The target was a bacterial VOC domain-containing protein.

Target sequence: MTDDAVLPHTGAGAPTGSGYGLHHVQLAIPPGSEDECRRFYVGLLGLHEVRKPPALAARGGLWVRGDTLEIHLGVEDDFRPARKAHPGIVVRALDDLAERLGSAGVAVAWDDGFPGFRRFYSCDCVGNRLEFMTPEA

Starting binder sequence: MDAFFRRMLESTDLSPRARELLERAERVRARGRSGAARAEENRLLRAFFRALDDPDADADLDQ

Here is the predicted structure of the unmutated complex.
Amino acid sequence: MTDDAVLPHTGAGAPTGSGYGLHHVQLAIPPGSEDECRRFYVGLLGLHEVRKPPALAARGGLWVRGDTLEIHLGVEDDFRPARKAHPGIVVRALDDLAERLGSAGVAVAWDDGFPGFRRFYSCDCVGNRLEFMTPEA
Amino acid sequence: MDAFFRRMLESTDLSPRARELLERAERVRARGRSGAARAEENRLLRAFFRALDDPDADADLDQ
Repeated sequence: MTDDAVLPHTGAGAPTGSGYGLHHVQLAIPPGSEDECRRFYVGLLGLHEVRKPPALAARGGLWVRGDTLEIHLGVEDDFRPARKAHPGIVVRALDDLAERLGSAGVAVAWDDGFPGFRRFYSCDCVGNRLEFMTPEA
Repeated sequence: MDAFFRRMLESTDLSPRARELLERAERVRARGRSGAARAEENRLLRAFFRALDDPDADADLDQ
């Protein structure tokens, strides 16, 4: 049985009142970094690797998914991290994540510059900027 | 973690201020992971991310 009493979900970010939903965000990664990224996104963040369609599998990279989050890590030659561009990711257990990342040597930079939210900036294993956040009560 | 600092510092896209902040954060982490060192690193990395957000503030902050 499906969860029809809850809003229908066929992937990350199914549409609701506005008529738009976010299916995924793509981040670029350098060639050959897939195992490193798997350790970060699956091992450390706890997301699940999902199978790419066969037609896309030859491109390398990996796709990871959580409850309402999907990230496509796409291989890009001459990769350079963006200075500003990044996803903002809502996290239920923000302090636990910050502790887990910090204990693993990952950058954690708490920032109070967004009224109504608690947040910290971080980067993934290849330098992509990430923002993790939760609404203030 | 040293790999994180190396990857970011090898980028040619950092302003002088952002580079300085990241280099200082690396030096702090190299001293160890005590609570005081982690707090100082957090402060420097927060400034680093703010410098990425507002490159014009780099010129103003030097003074």

All structures and effects described here came from a computational model and remain plausible but untested predictions.

## Step 1: M8R

M8R, in the binder's first helix, was predicted to leave binding about the same. Methionine had rested against target G127, whereas arginine hydrogen-bonded to that residue's backbone and leaned on target P81. The exchange appeared roughly even, and the starting design remained the reference.

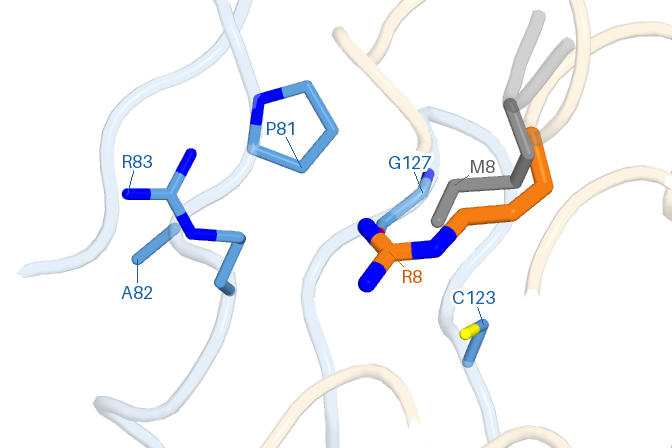
M8R near target P81, C123 and G127, with the old side chain gray, the new one orange and target residues blue. Throughout, dashed lines are the polar contacts of just the one model drawn; the text follows the consensus of the predictions, so the two can differ.

## Step 2: D13R and L45P

Together, D13R and L45P were predicted to impair binding severely. The backbone of loop residue D13 had hydrogen-bonded to target R83, and L45 had contacted target A107. The mutant could not be placed reliably and was dropped. Proline may have distorted helix 3, or R13 may have repelled R83.

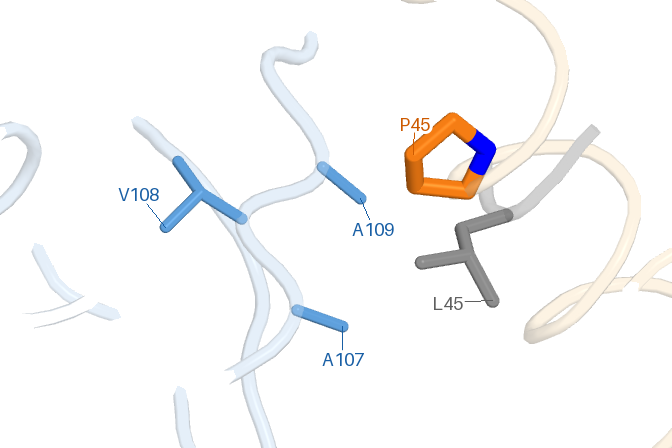
L45P beside target A107, V108 and A109.

## Step 3: F4H

With F4H, the binder was predicted to bind much more tightly. From helix 1, phenylalanine had packed against target A107 and C123. Histidine instead met target F40, V106, D124 and C125 and hydrogen-bonded to the backbone of C123 and D124, suggesting that this site suited a ring with polar atoms. Binder F5 also gained contact with target A107, and binder S11 with target P81. This design became the reference.

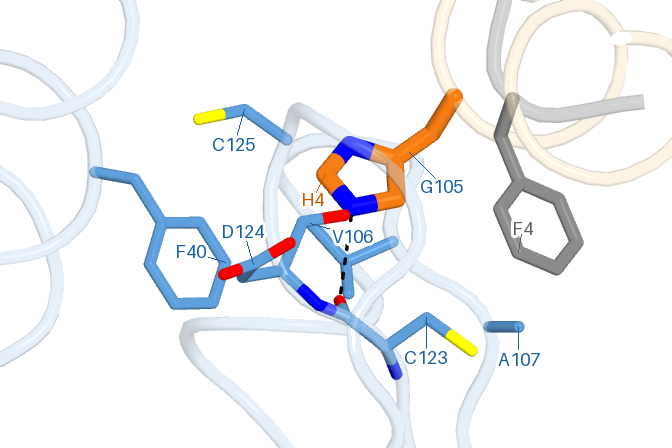
F4H among target F40, V106, A107, C123, D124 and C125.

## Step 4: S11A and T12M

S11A and T12M, where helix 1 ends, were jointly predicted to improve binding. Alanine kept serine's contact with target P81 but lost its hydrogen bond to the target V126 backbone. Methionine, like threonine, only grazed the target around P81 and G127, and binder R50 lost its salt bridge to target D111. These contacts did not explain the gain. Both mutations were carried forward.

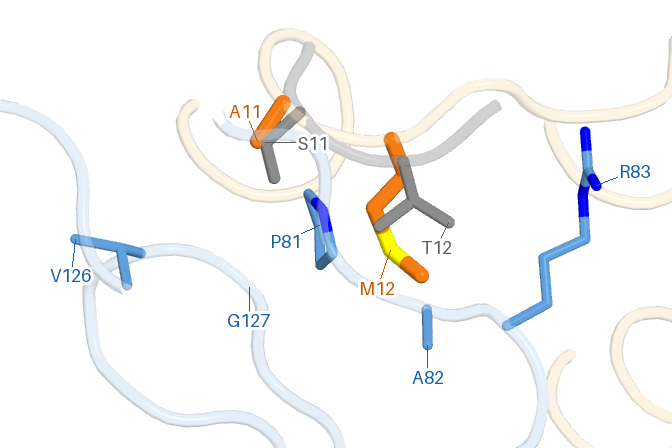
S11A and T12M near target P81, R83, V126 and G127.

## Step 5: M8H and R46Q

A large loss of binding was predicted for M8H with R46Q. Binder position 8 moved from target A107 and C123, where methionine now sat, to C125 and V126. In helix 3, glutamine packed against target W110 and hydrogen-bonded to its backbone, where arginine had made little contact. Binder H4, however, lost its hold on target V106 and A107, which may have outweighed that addition. The pair was discarded.

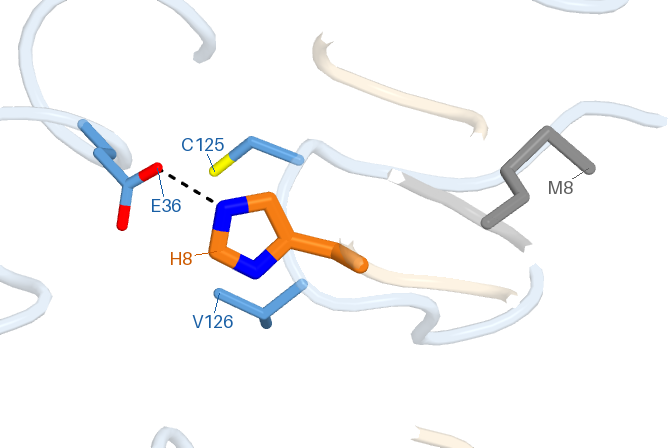
M8H near target E36, C125 and V126, with the old binder laid onto the new pose.

## Step 6: H4M

H4M was expected to hurt binding. In the reference, histidine hydrogen-bonded to the backbone of target A107, C123 and D124. Methionine still packed against target V106 and C123 but formed none of these bonds, implying that nonpolar contact alone was a poorer fit. H4 was retained.

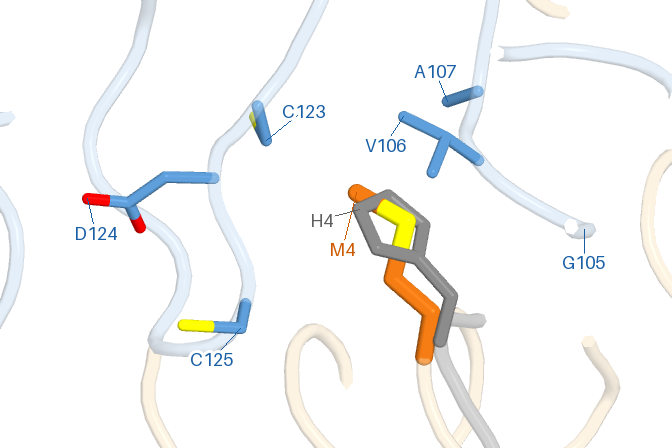
H4M beside target V106, A107, C123 and D124.

## Step 7: R29K and R46F

The mutant carrying R29K and R46F was predicted to bind far more weakly. From helix 2, R29 had hydrogen-bonded to the backbone of target G102 and V106; lysine, lacking arginine's broad, forked tip, reached only G102 in this way. F46 lay against target D111, a poor partner for a nonpolar ring, and binder R33 lost contact with G102. Either mutation could have been responsible, and neither was kept.

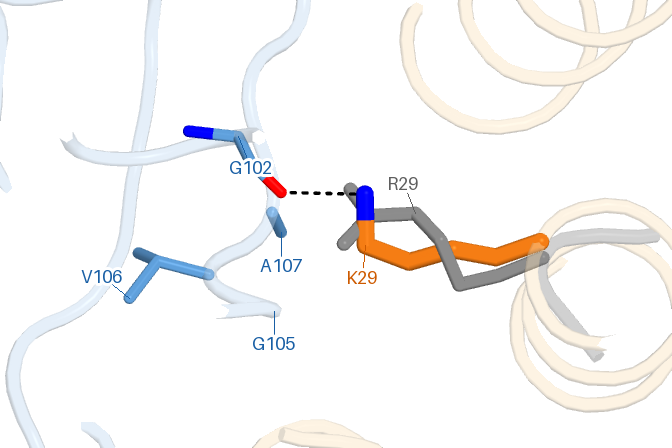
R29K near target G102, G105 and V106.

## Step 8: L45V and F49D

Combining L45V and F49D in helix 3 was predicted to diminish binding sharply. L45 had covered target A107 and A109, while F49 spanned target A109, Y121, S122, C123 and R129. No dependable binding geometry emerged, probably because a shorter side chain and a small charged one left this surface poorly covered. The reference stood.

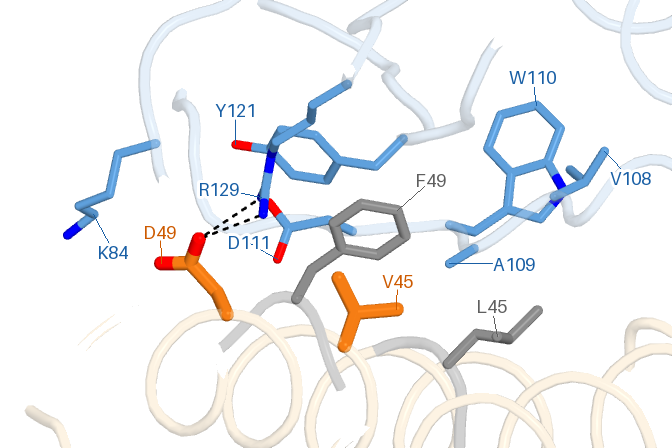
L45V and F49D facing target V108, A109, Y121 and R129.

## Step 9: R7Q and L45I

R7Q with L45I was expected to hurt binding greatly. In helix 1, glutamine reduced a salt bridge with target E36 to a neutral hydrogen bond and gave up contact with target V126. Isoleucine kept leucine's partners and added target V108, while binder R33 lost contact with target G102. The missing charge was a plausible cause, although isoleucine's branching might also have strained helix 3. Both were rejected.

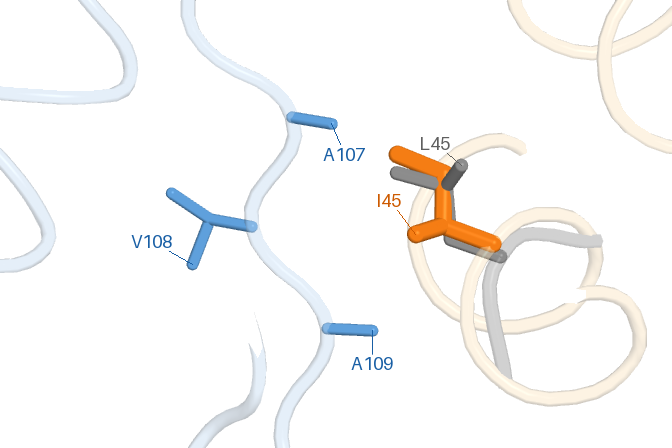
L45I against target A107, V108 and A109.

## Step 10: D53A

On its own, D53A was predicted to impair binding severely. Aspartate in helix 3 had formed a salt bridge with target R129, which alanine could not replace, and the model no longer placed the binder with confidence. This charge pair therefore appeared to be an anchor, and D53 stayed.

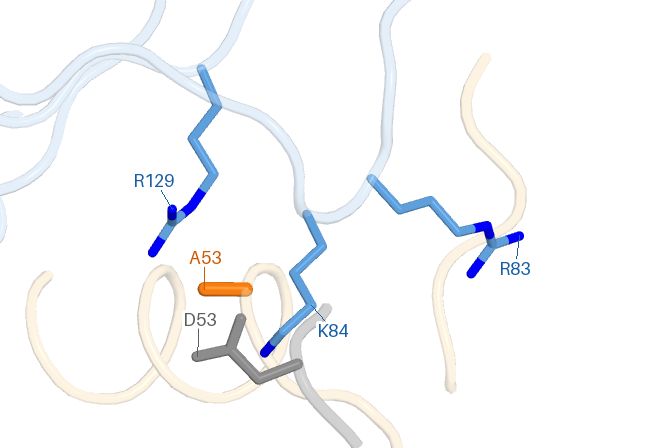
D53A near target R83, K84 and R129.

## Step 11: H4L

H4L was predicted to make the binder bind much more weakly. Leucine touched only target C125 and lost histidine's backbone hydrogen bonds. Binder M8 also left target A107, and binder R29 and R33 lost interactions with target G102. New bonds from binder R46 and D53 to target D112 and K84, respectively, evidently did not compensate. Position 4 again seemed to need a hydrogen-bonding side chain, and H4 remained.

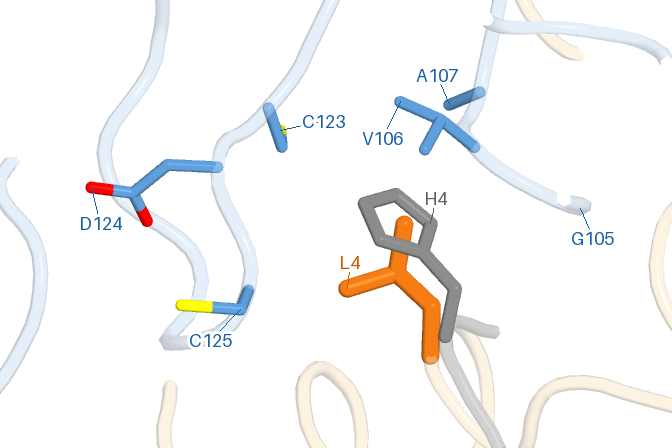
H4L among target V106, A107, C123, D124 and C125.

## Step 12: D2N and M8I

D2N and M8I together were predicted to boost binding. Near the binder's N-terminus, aspartate had only brushed target G105, whereas asparagine, whose amide can donate hydrogen bonds, bonded to its backbone. Isoleucine retained methionine's contact with target C123 but not A107. The new bond may have contributed, though neither mutation was tested alone. This design became the reference.

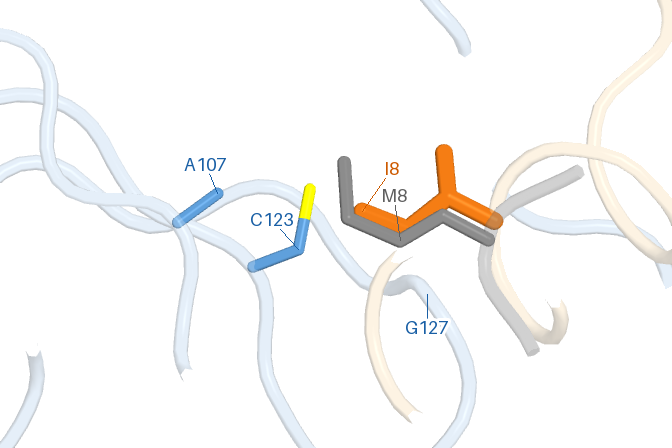
M8I near target A107, C123 and G127.

## Step 13: I8F

For I8F, the model predicted much weaker binding. Phenylalanine kept isoleucine's contact with target C123 and added A107 and G127, so lost contacts did not explain the result. A rigid ring may have fitted poorly where the flexible arginine of step 1 had been tolerated. I8 was kept.

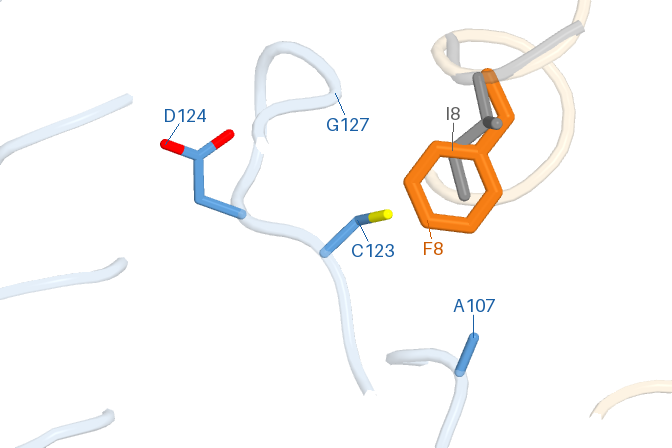
I8F beside target A107, C123, D124 and G127.

## Step 14: R38F

R38F, in helix 3, was expected to make little difference to binding. It removed a salt bridge with target E99, and phenylalanine scarcely reached target W110. Binder R33 paired with E99 instead, and binder R46 with target D111, which may have offset the loss. The reference was unchanged.

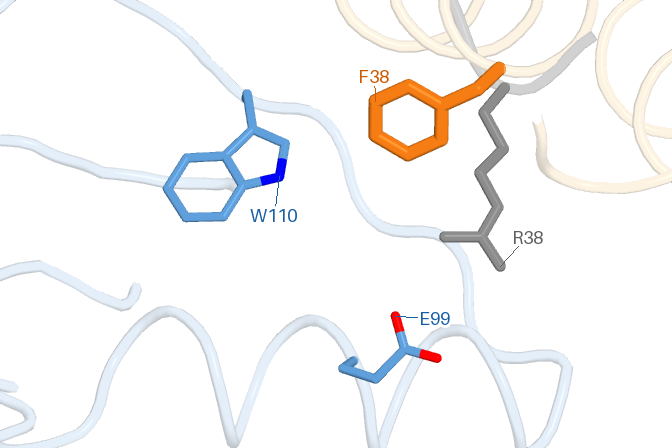
R38F near target E99 and W110.

## Step 15: F5Y and F49D

Pairing F5Y with F49D was predicted to diminish binding greatly. In helix 1, tyrosine contacted target A107 just as phenylalanine had. D49 formed a salt bridge with target R129 and still touched Y121, but lost A109, S122 and C123. Binder R46 and D53 gained contacts, while binder D13 left target R80. As in step 8, removing the F49 ring was a likely but unisolated cause. Neither mutation was adopted.

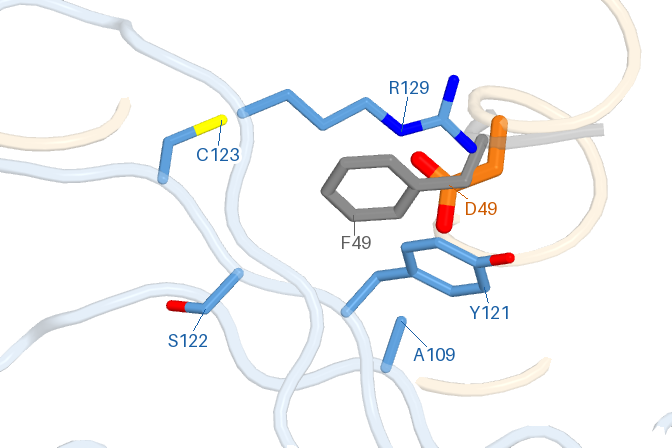
F49D facing target A109, Y121, S122, C123 and R129.

## Step 16: R29F and R46E

The binder was predicted to bind more weakly with R29F and R46E. F29 still lay on target G105 but could not reproduce arginine's hydrogen bonds to G102 and V106, and binder R33 lost contact with G102. E46 brought a negative charge against target D111 and close to D112. Lost bonds and charge repulsion could both have contributed, and the pair was dropped.

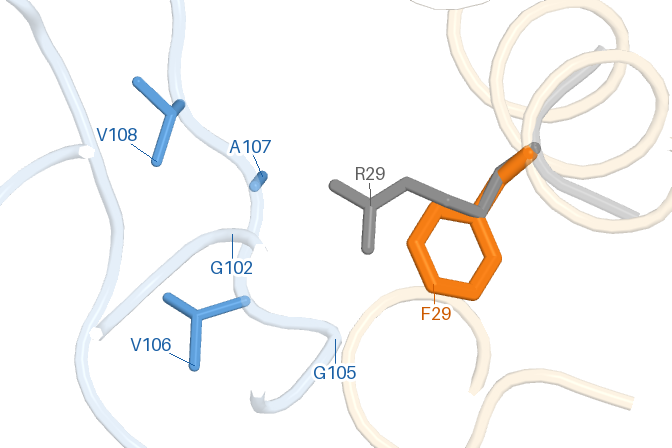
R29F near target G102, G105 and V106.

## Step 17: A11G and L52F

A11G together with L52F was predicted to impair binding. Glycine preserved a backbone hydrogen bond to target R80 but lost alanine's contact with target P81, and may have loosened the end of helix 1. In helix 3, F52 rested on target R83 as leucine had, while the backbone of binder F49 gained a hydrogen bond to target R129. The cause was unresolved, and neither mutation was kept.

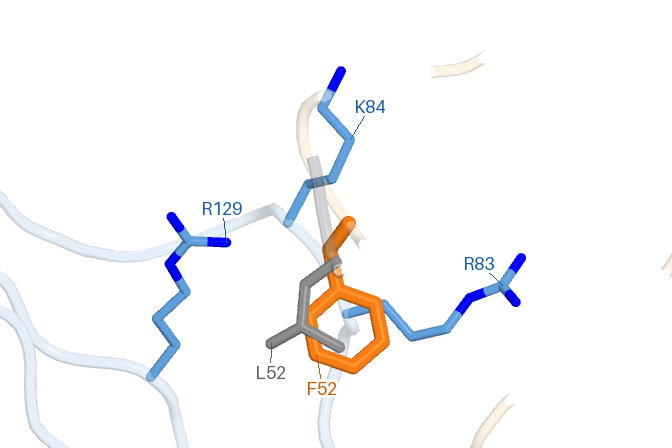
L52F beside target R83, K84 and R129.

## Final design and target preferences

The best design came from step 12 and carried D2N, F4H, M8I, S11A and T12M. It was predicted to bind much more tightly than the starting binder, with a confidently modelled interface.

Final binder sequence: MNAHFRRILEAMDLSPRARELLERAERVRARGRSGAARAEENRLLRAFFRALDDPDADADLDQ

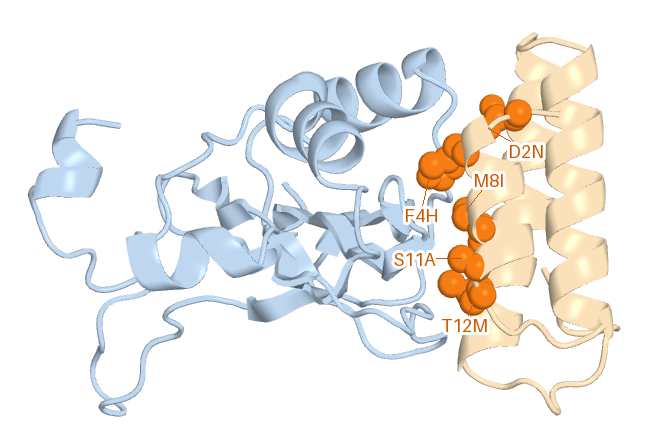
The final complex, with the target pale blue, the binder pale orange and side chains that differ from the start as orange spheres.

The predictions most clearly favored histidine at binder position 4, hydrogen-bonding to the target backbone at A107, C123 and D124, and aspartate at position 53, paired with target R129. Evidence from combined mutations also favored an aromatic F49 over target A109 and Y121 to C123, L45 against target A107 and A109, R7 opposite target E36, and R29 along the target backbone at G102 and V106. N2 beside target G105, I8 on target C123, and A11 and M12 near target P81 were supported only in pairs, while R38 appeared replaceable.

The predictions argued against nonpolar side chains at binder position 4, phenylalanine at 8 and loss of the charge at 53. Less certainly, they disfavored proline at 45, aspartate at 49 and an acid at 46, next to target D111 and D112. Overall, they favored hydrogen bonds to exposed target backbone, matched charges and well-fitted nonpolar side chains over added bulk.